The target is the guanine nucleotide exchange factor MSS4 homolog from Gamasina.

Target sequence: MSTEIVRDGKNKFQIQCPHCSSRILCEQTGAYLKQEMQVPKPDCVEETFETLEEFWKVESLMTFENIGMTKPSPSGVRYLTCCDCERGPLGIFDSPNDTAFVAIARVKNEPDSK

Starting antibody Fv, numbered sequentially along each chain: VH: EVQLVESGGGLVKPGGSLKLSCTASGFEFKKHHMSWVRQTPEKRLEWVAFIKPKTGKKYYPDTVKGRFTISRDNAENTLYLQMSSLKSEDTAIYYCARANVIGLLYWGLGTTLTVSS VL: DIQMTQSPSSLSASLGGRVTITCKASQDIYNFLAWYQHKPGKGPRLLIHYASKLAPGIPSRFSGSGSGRDYSFSISNLEPEDVATYYCLQVSEGYSFGAGTKLELK

Co-folded model of the target and the binder:
């Protein structure tokens, strides 16, 4: 799975919101990262988490075409959302390190239909 | 290269209406958040309107809500600002801007609206 | 609404010098602050985003810093082309601009 969507260590295809297909990232803009992180489950009333292992790492927020965020937790963690349809969480923003981690399981990693 | 070109400014009497246009090139207009910002004669910058690319949701500050309407034509790569019930306080240079999570990345050169009797 | 208090309203400084402009937010904006340069007849130009990150093509003599509510912007080695008005913009919750700082050279 991951090798089919990774080229030269980066996203082979554009990254889109799974709900509205708005483009989050262009091709070759996110670095593939395999690292366990706790990500909130989508659409849950209570704060519940799951462990995800694969991310697109983005070190400049300017790189995003479409991204939104929650307010920070006391630990400084913010969660990524689609700024267009406002759904998520799509990943994590680590405020102390100014780094975004887009969860591969939470986005579309498919060729541009053009 | 990103280009944004505003047009449609002019002189209007109080209570009048005017529609501004902004033509975009050099990027996929239909995939980007867009905004209008104005600069008053006092050199203050004020956000005026924001529109999302896919959902088309629109946002306004209270100062213009109900009087101004932002819209977009993704097929023509054009952003619009329909203004009605114009007041002297609306006199400004109006800028079209492409937005994302970090702010307003690219701006046009502006078009001037003067509201005067 | 988040209010931005920008200081000073104007500055006069010498070529090769250094100036600092500040913006204070009415609440925490979590580094979602940008700095813009504006010259008459042109659109504003993005200089700094996310409080401290240089925009592409911007010289390193421009810098930004700060956190929480308190943010600073500096220009070192002032050049004649730096004559402009400078604005901060918070983008944490809606958009709010500072009132601007007019920079002139002595």
């Amino acid at each position: 799975m991951s090798t089919e969507i990774v080229r030269d260590g980066k996203n082979k295809f554009q990254i889109q919101c799974p709900h509205c297909s708005s483009r989050i990232l262009c091709e070759q803009t996110g670095a593939y990262l395999k690292q366990e992180m706790q990500v909130p489950k989508p659409d849950c009333v209570e704060e519940t988490f799951e462990t995800l292992e694969e991310f697109w790492k983005v070190e400049s927020l300017m790189t995003f075409e479409n991204i939104g965020m929650t307010k920070p937790s006391p630990s400084g963690v913010r969660y990524l959302t689609c700024c267009d349809c406002e759904r998520g969480p799509l990943g994590i923003f680590d405020s102390p390190n100014d780094t975004a981690f887009v969860a591969i399981a939470r986005v579309k990693n498919e060729p541009d239909s053009k | 290269e990103v280009q944004l070109v505003e047009s449609g400014g002019g002189l209007v009497k109080p209570g009048g209406s005017l529609k501004l246009s902004c033509t975009a090139s050099g990027f996929e207009f239909k995939k980007h958040h867009m905004s209008w910002v104005r600069q008053t004669p006092e050199k203050r910058l004020e956000w005026v309107a924001f529109i999302k690319p896919k959902t088309g949701k629109k946002y306004y500050p209270d100062t213009v809500k109900g009087r101004f309407t932002i819209s977009r034509d993704n097929a023509e790569n054009t952003l619009y600002l329909q203004m009605s019930s114009l007041k002297s306080e609306d006199t400004a240079i109006y800028y079209c801007a492409r937005a994302n999570v970090i702010g307003l990345l690219y701006w046009g050169l502006g078009t001037t609206l003067t509201v005067s009797s | 609404d988040i209010q931005m208090t920008q200081s000073p309203s104007s500055l006069s400084a010498s070529l090769g010098g250094r100036v600092t402009i500040t913006c204070k937010a009415s609440q925490d904006i979590y580094n979602f602050l940008a700095w813009y340069q504006h010259k008459p007849g042109k659109g504003p130009r993005l200089l700094i985003h996310y409080a401290s990150k240089l925009a592409p093509g911007i010289p390193s003599r421009f810098s930004g810093s700060g956190s929480g509510r308190d943010y600073s912007f500096s220009i070192s080695n002032l050049e004649p082309e730096d004559v402009a008005t400078y604005y901060c913009l918070q983008v944490s919750e809606g958009y709010s601009f500072g009132a601007g700082t007019k920079l002139e050279l002595k």

All structures and binding effects here are computed predictions, not measurements.

## Round 1

Q: Heavy V101 packs against target L61 and I67. Is V101I predicted to improve binding, or is it a liability?

A: It improves predicted binding and becomes the parent, the design on which later mutations are made. Isoleucine keeps both contacts and adds target G68 and M69, so its extra carbon probably fills this hydrophobic patch better here.

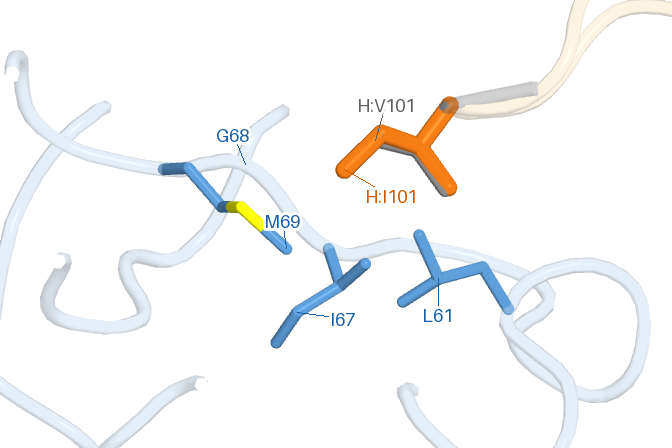
Heavy V101I beside target L61, I67, G68 and M69, with the old side chain gray, the new one orange and the target blue. Dashes in these pictures mark polar contacts in a single prediction; the text follows the consensus of the predictions, so the two can differ.

## Round 2

Q: Heavy K52, P53 and Y59 engage target C83, D84 and E86, while light Y50 rests on target L61, F93 and D98. Which way does heavy K52N/P53M/Y59N with light Y50F shift predicted affinity?

A: Sharply downward. No reliable binding geometry emerges. Removing both partners of target E86 may be costly, but no single mutation can be blamed.

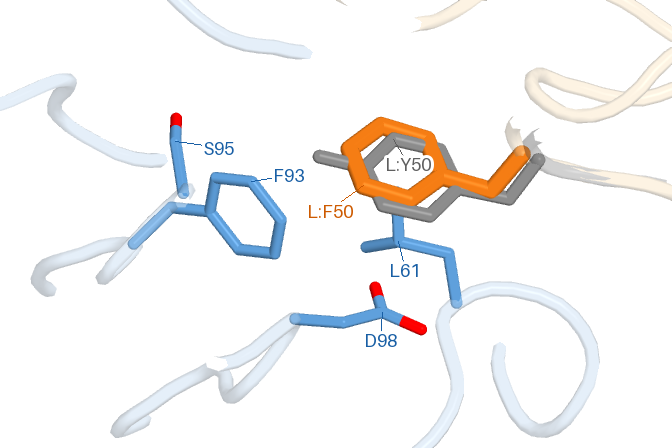
Light Y50F with target L61, F93 and D98.

## Round 3

Q: Heavy P53, K54 and T55 all touch target D84, the latter two through hydrogen bonds, and heavy A99 grazes target E65. Is the heavy P53Y/K54D/T55Y/A99H variant expected to retain less affinity than the parent?

A: Yes, far less, and its placement is uncertain. Two large rings and a negative charge plausibly disrupt the loop that holds the acidic D84.

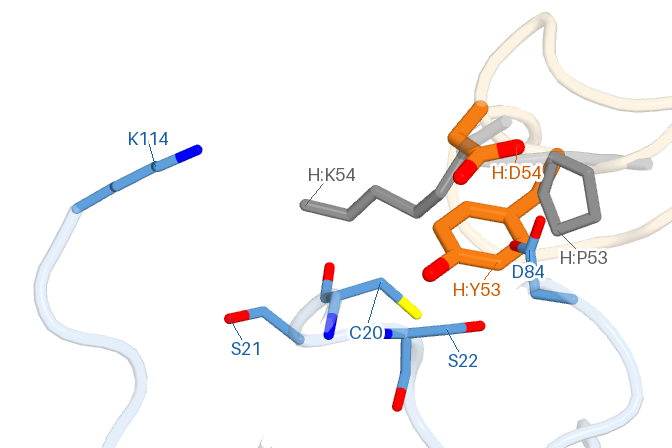
Heavy P53Y/K54D, laid onto the parent's pose, near target C20, S21, S22 and D84.

## Round 4

Q: Heavy H32 touches target E65, heavy K54 bonds to target D84, and heavy N100 bonds to the backbone of target M62 and F64. Light Y50 covers target L61, F93 and D98. Does heavy H32K/K54P/N100M with light Y50I reduce modelled affinity?

A: Yes, greatly. Heavy K32 gains a salt bridge to E65, but heavy P54 loses D84, heavy M100 only packs on M62, and light I50 misses F93. Proline has no backbone NH and methionine no amide, so lost hydrogen bonds may contribute.

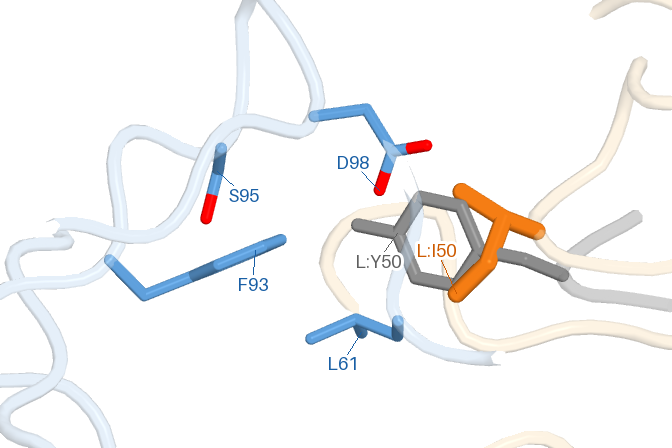
Light Y50I with target L61, F93 and D98.

## Round 5

Q: Heavy K52 forms a salt bridge with target E86 and hydrogen bonds to the backbone of target C83 and D84. Should K52Q help predicted binding or hurt it?

A: It's a severe liability in the model. Glutamine keeps the C83 bond and touches D84, but the salt bridge and the D84 bond vanish. This acidic loop seems to need the positive charge.

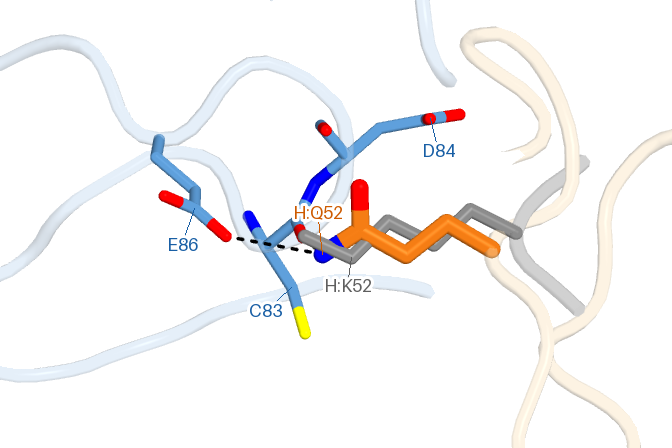
Heavy K52Q with target C83, D84 and E86.

## Round 6

Q: Heavy K31 lies against target R23, another positive residue. Predict the direction in which K31Y shifts affinity.

A: Upward; affinity likely rises, and this becomes the parent. Tyrosine still packs on R23, presumably without the repulsion that lysine meets in this setting.

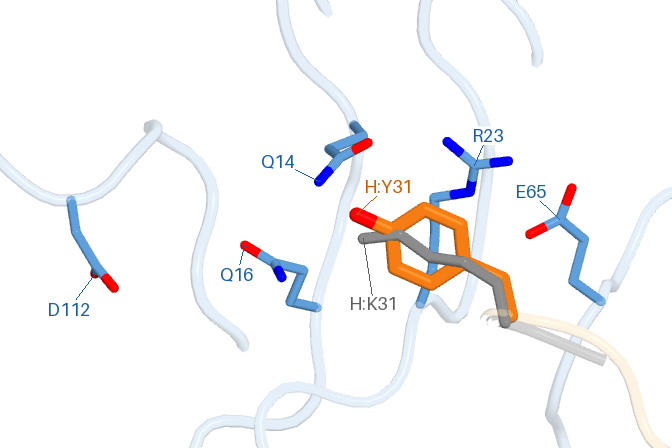
Heavy K31Y with target R23, E65 and D112.

## Round 7

Q: Heavy N100 hydrogen bonds to the backbone of target M62 and F64. Does the N100W variant retain less predicted affinity than the parent?

A: Yes, it retains less. Tryptophan keeps the F64 bond and packs on target L61 and M62, but heavy I101 and light F32 both lose L61. The bulky ring may be displacing its neighbors.

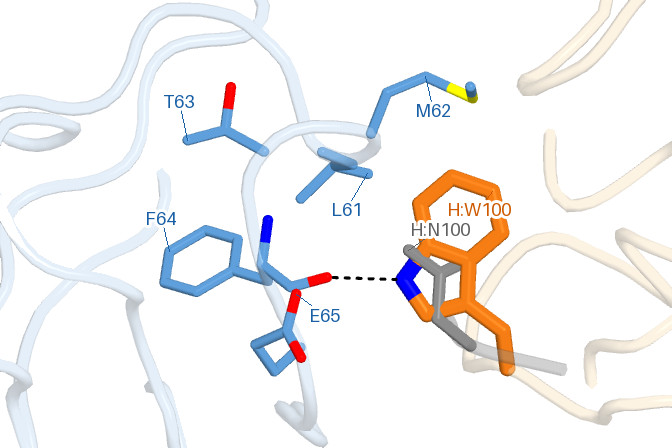
Heavy N100W with target L61, M62 and F64.

## Round 8

Q: Heavy H33 touches target C83, light F32 packs on target L61 and M69, and light N31 and A55 have no lasting contact. Is heavy H33I with light N31K/F32D/A55V expected to reduce affinity?

A: No, it raises predicted affinity and becomes the parent. Heavy I33 keeps C83, light K31 pairs with target D98, light D32 pairs with target R78, and light V55 reaches target M62. Complementary charges and added packing could both help, though their shares cannot be separated.

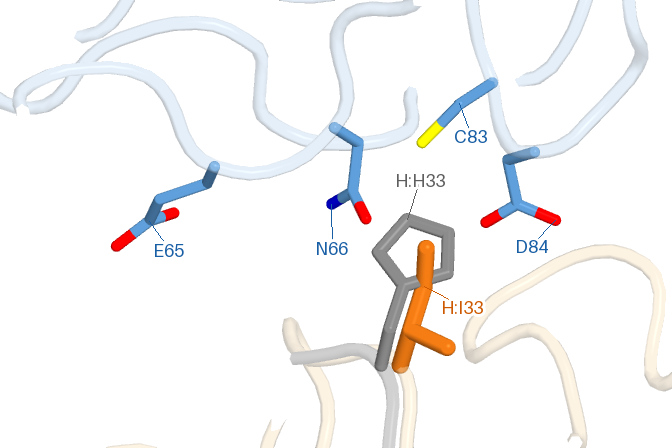
Heavy H33I with target N66, C83 and D84.

## Round 9

Q: Heavy K57 skims target D84 and C85. Heavy I101 and I102 cover target L61, M62 and I67 through M69, and light Y50 meets target L61, F93 and D98. Does heavy K57Y/I101Q/I102H with light Y50R improve modelled binding, or is it a liability?

A: It's a predicted liability. Heavy Q101 leaves the hydrophobic patch for target C83, and heavy H102 trades M62 for M69 and a bond to the I67 backbone. Light R50 bridges to D98 but sits near the positive target R78. Poorer packing and repulsion are both plausible causes.

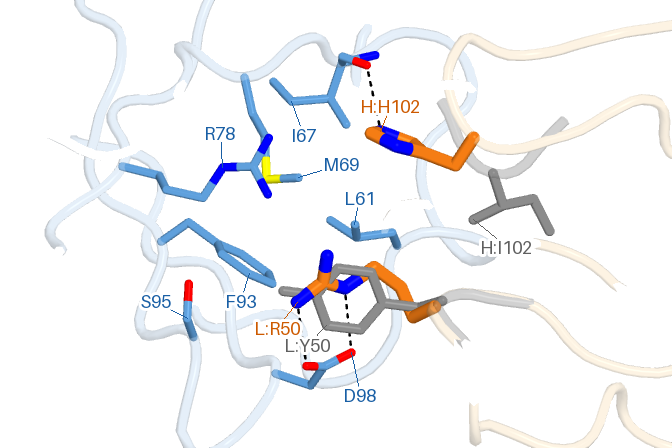
Light Y50R and heavy I102H with target L61, I67, M69, R78 and D98.

## Round 10

Q: Heavy L105 packs on target M62. In which direction should L105P move affinity?

A: Neither; affinity is likely about unchanged, so the parent stays. Proline gives up M62, and heavy N100 loses its bond to target F64. Other residues around M62 may make the leucine dispensable.

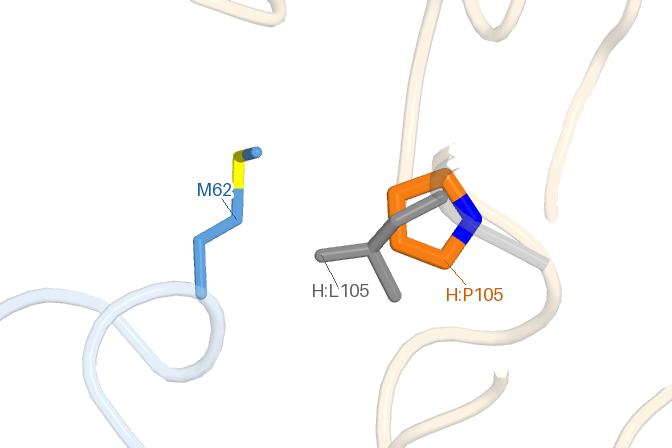
Heavy L105P with target M62.

## Round 11

Q: In this parent, heavy N100 bonds to the backbone of target F64. Is N100Q predicted to retain less affinity?

A: No, about the same, and the parent stands. Glutamine makes the same bond, suggesting that either amide fits.

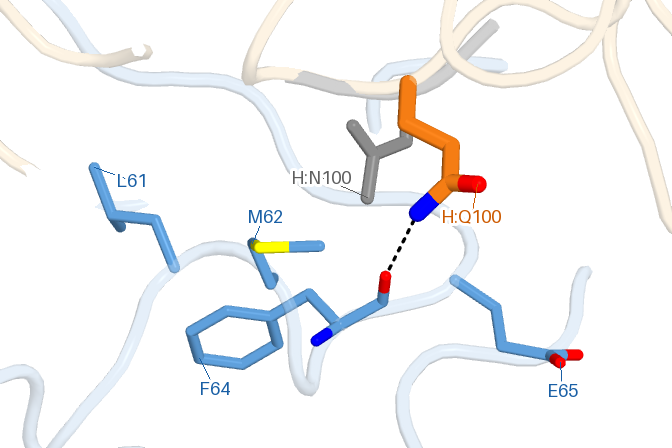
Heavy N100Q with target M62 and F64.

## Round 12

Q: Heavy Y31 packs on target R23, and its backbone bonds to target N66. Does the reversion Y31K reduce computed affinity?

A: No, it leaves it roughly as is, and tyrosine stays. Lysine again sits near R23 but now also bridges to target D112, which may offset the repulsion. The gain from round 6 appears to depend on context.

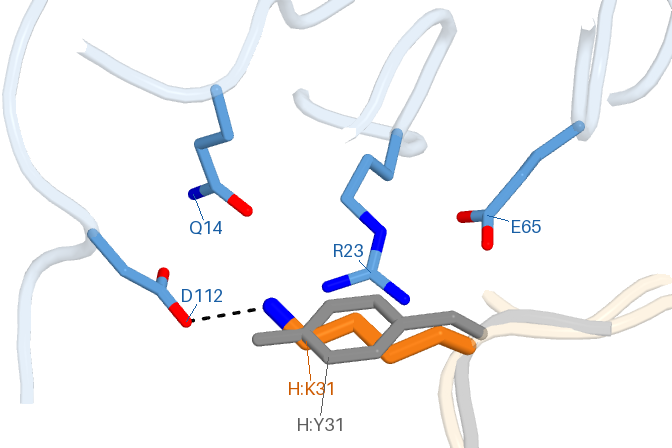
Heavy Y31K with target R23 and D112.

## Round 13

Q: Heavy P53 rests on target D84. Is P53V a predicted improvement or a liability?

A: Neither; it's neutral in the model and is not kept. Valine's backbone hydrogen bonds to D84, perhaps making up for the proline's packing.

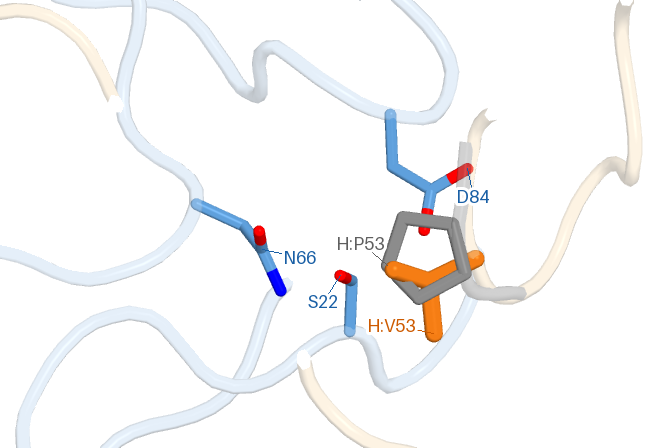
Heavy P53V with target S22, N66 and D84.

## Round 14

Q: Heavy I33 packs on target C83. Predict how I33L shifts affinity.

A: Affinity likely stays about level, and isoleucine remains. Leucine only brushes target N66 and C83, so a close fit here seems to matter little.

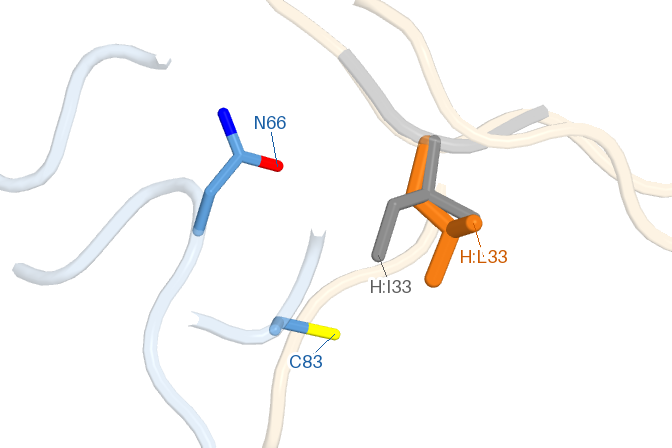
Heavy I33L with target N66 and C83.

## Round 15

Q: Light V55 touches target M62. Does the V55I variant hold less modelled affinity than the parent?

A: No, much the same, and the parent is unchanged. Isoleucine also packs on M62, while light P56 replaces light H49 as a contact there. This site appears to accept either branched side chain.

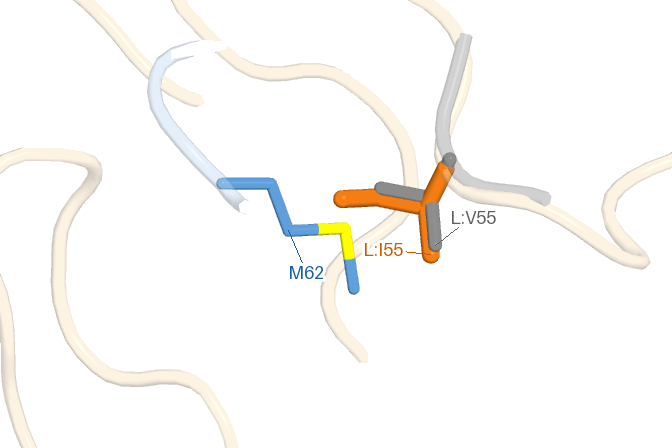
Light V55I with target M62.

## Round 16

Q: Heavy I101 covers target L61, I67, G68 and M69. Is the reversion I101V expected to reduce affinity?

A: No, predicted affinity barely moves, and isoleucine stays. Valine now reaches all the same residues, so the extra carbon from round 1 seems unnecessary in this parent.

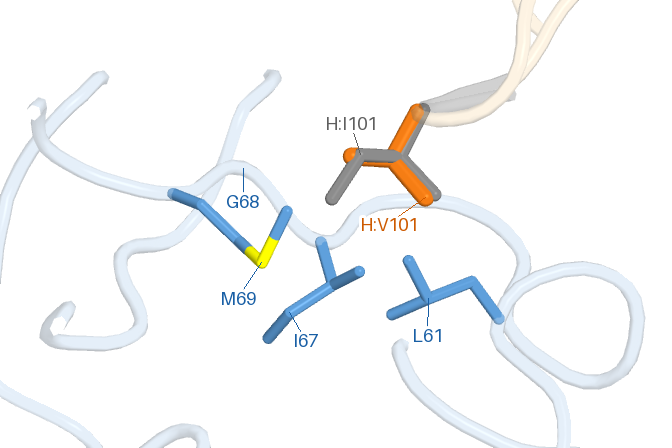
Heavy I101V with target L61, I67, G68 and M69.

## Round 17

Q: Heavy E28 bridges to target R23, heavy P53 touches target D84, and heavy L105 and light V55 pack on target M62. Does heavy E28A/P53V/L105V with light V55M help or harm predicted binding?

A: Neither; it's predicted to be neutral and is not adopted. Heavy A28 and V105 lose contact, heavy V53 bonds to D84, and light M55 keeps M62. The lost contacts may be minor, or offset by gains such as a bond from heavy Y31 to target D112.

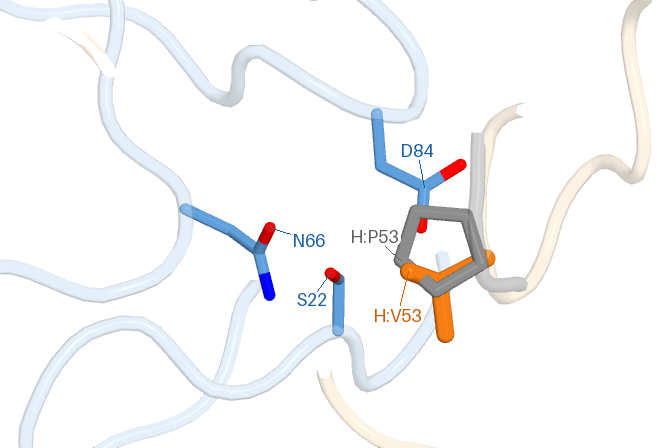
Heavy P53V with target S22, N66 and D84.

## What the target wants

The best design comes from round 8 and carries heavy K31Y/H33I/V101I with light N31K/F32D/A55V. It is predicted to bind far better than the start, with a confidently modelled interface.

Final sequence: VH: EVQLVESGGGLVKPGGSLKLSCTASGFEFKYHIMSWVRQTPEKRLEWVAFIKPKTGKKYYPDTVKGRFTISRDNAENTLYLQMSSLKSEDTAIYYCARANIIGLLYWGLGTTLTVSS VL: DIQMTQSPSSLSASLGGRVTITCKASQDIYKDLAWYQHKPGKGPRLLIHYASKLVPGIPSRFSGSGSGRDYSFSISNLEPEDVATYYCLQVSEGYSFGAGTKLELK

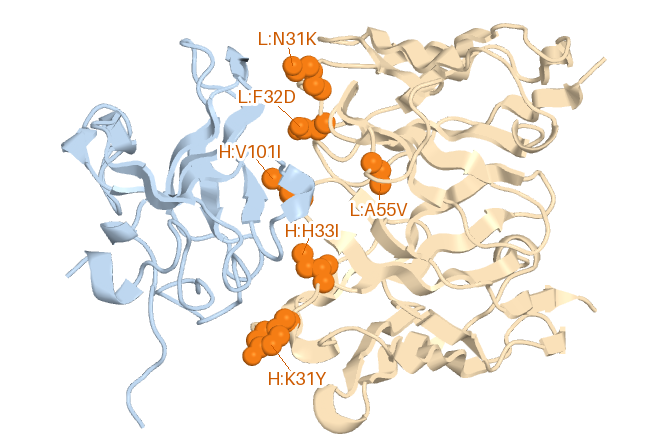
The final complex, with the target pale blue, the binder pale orange and the side chains that differ from the start as orange spheres.

The predictions favor a firm hold on the target loop from C83 to E86. Lysine at heavy 52 is the clearest requirement, supported by hydrogen bonds from heavy K54, T55 and Y59. They also favor aliphatic residues at heavy 101 and 102 against target L61, M62 and I67 through M69, with an amide at heavy 100 beside the F64 backbone.

On the light chain, the favored design sets Y50 on target L61 and F93, D32 against target R78, and K31 against target D98, although that last bridge disappears in several neutral variants. Heavy 31, 33, 53 and 105 and light 55 tolerate some variation.

The predictions argue against removing the charge at heavy 52 or placing tryptophan at heavy 100. From combined mutations alone, they also caution against remodelling the loop around target D84, putting polar residues on the hydrophobic patch, and bringing a positive charge close to target R78.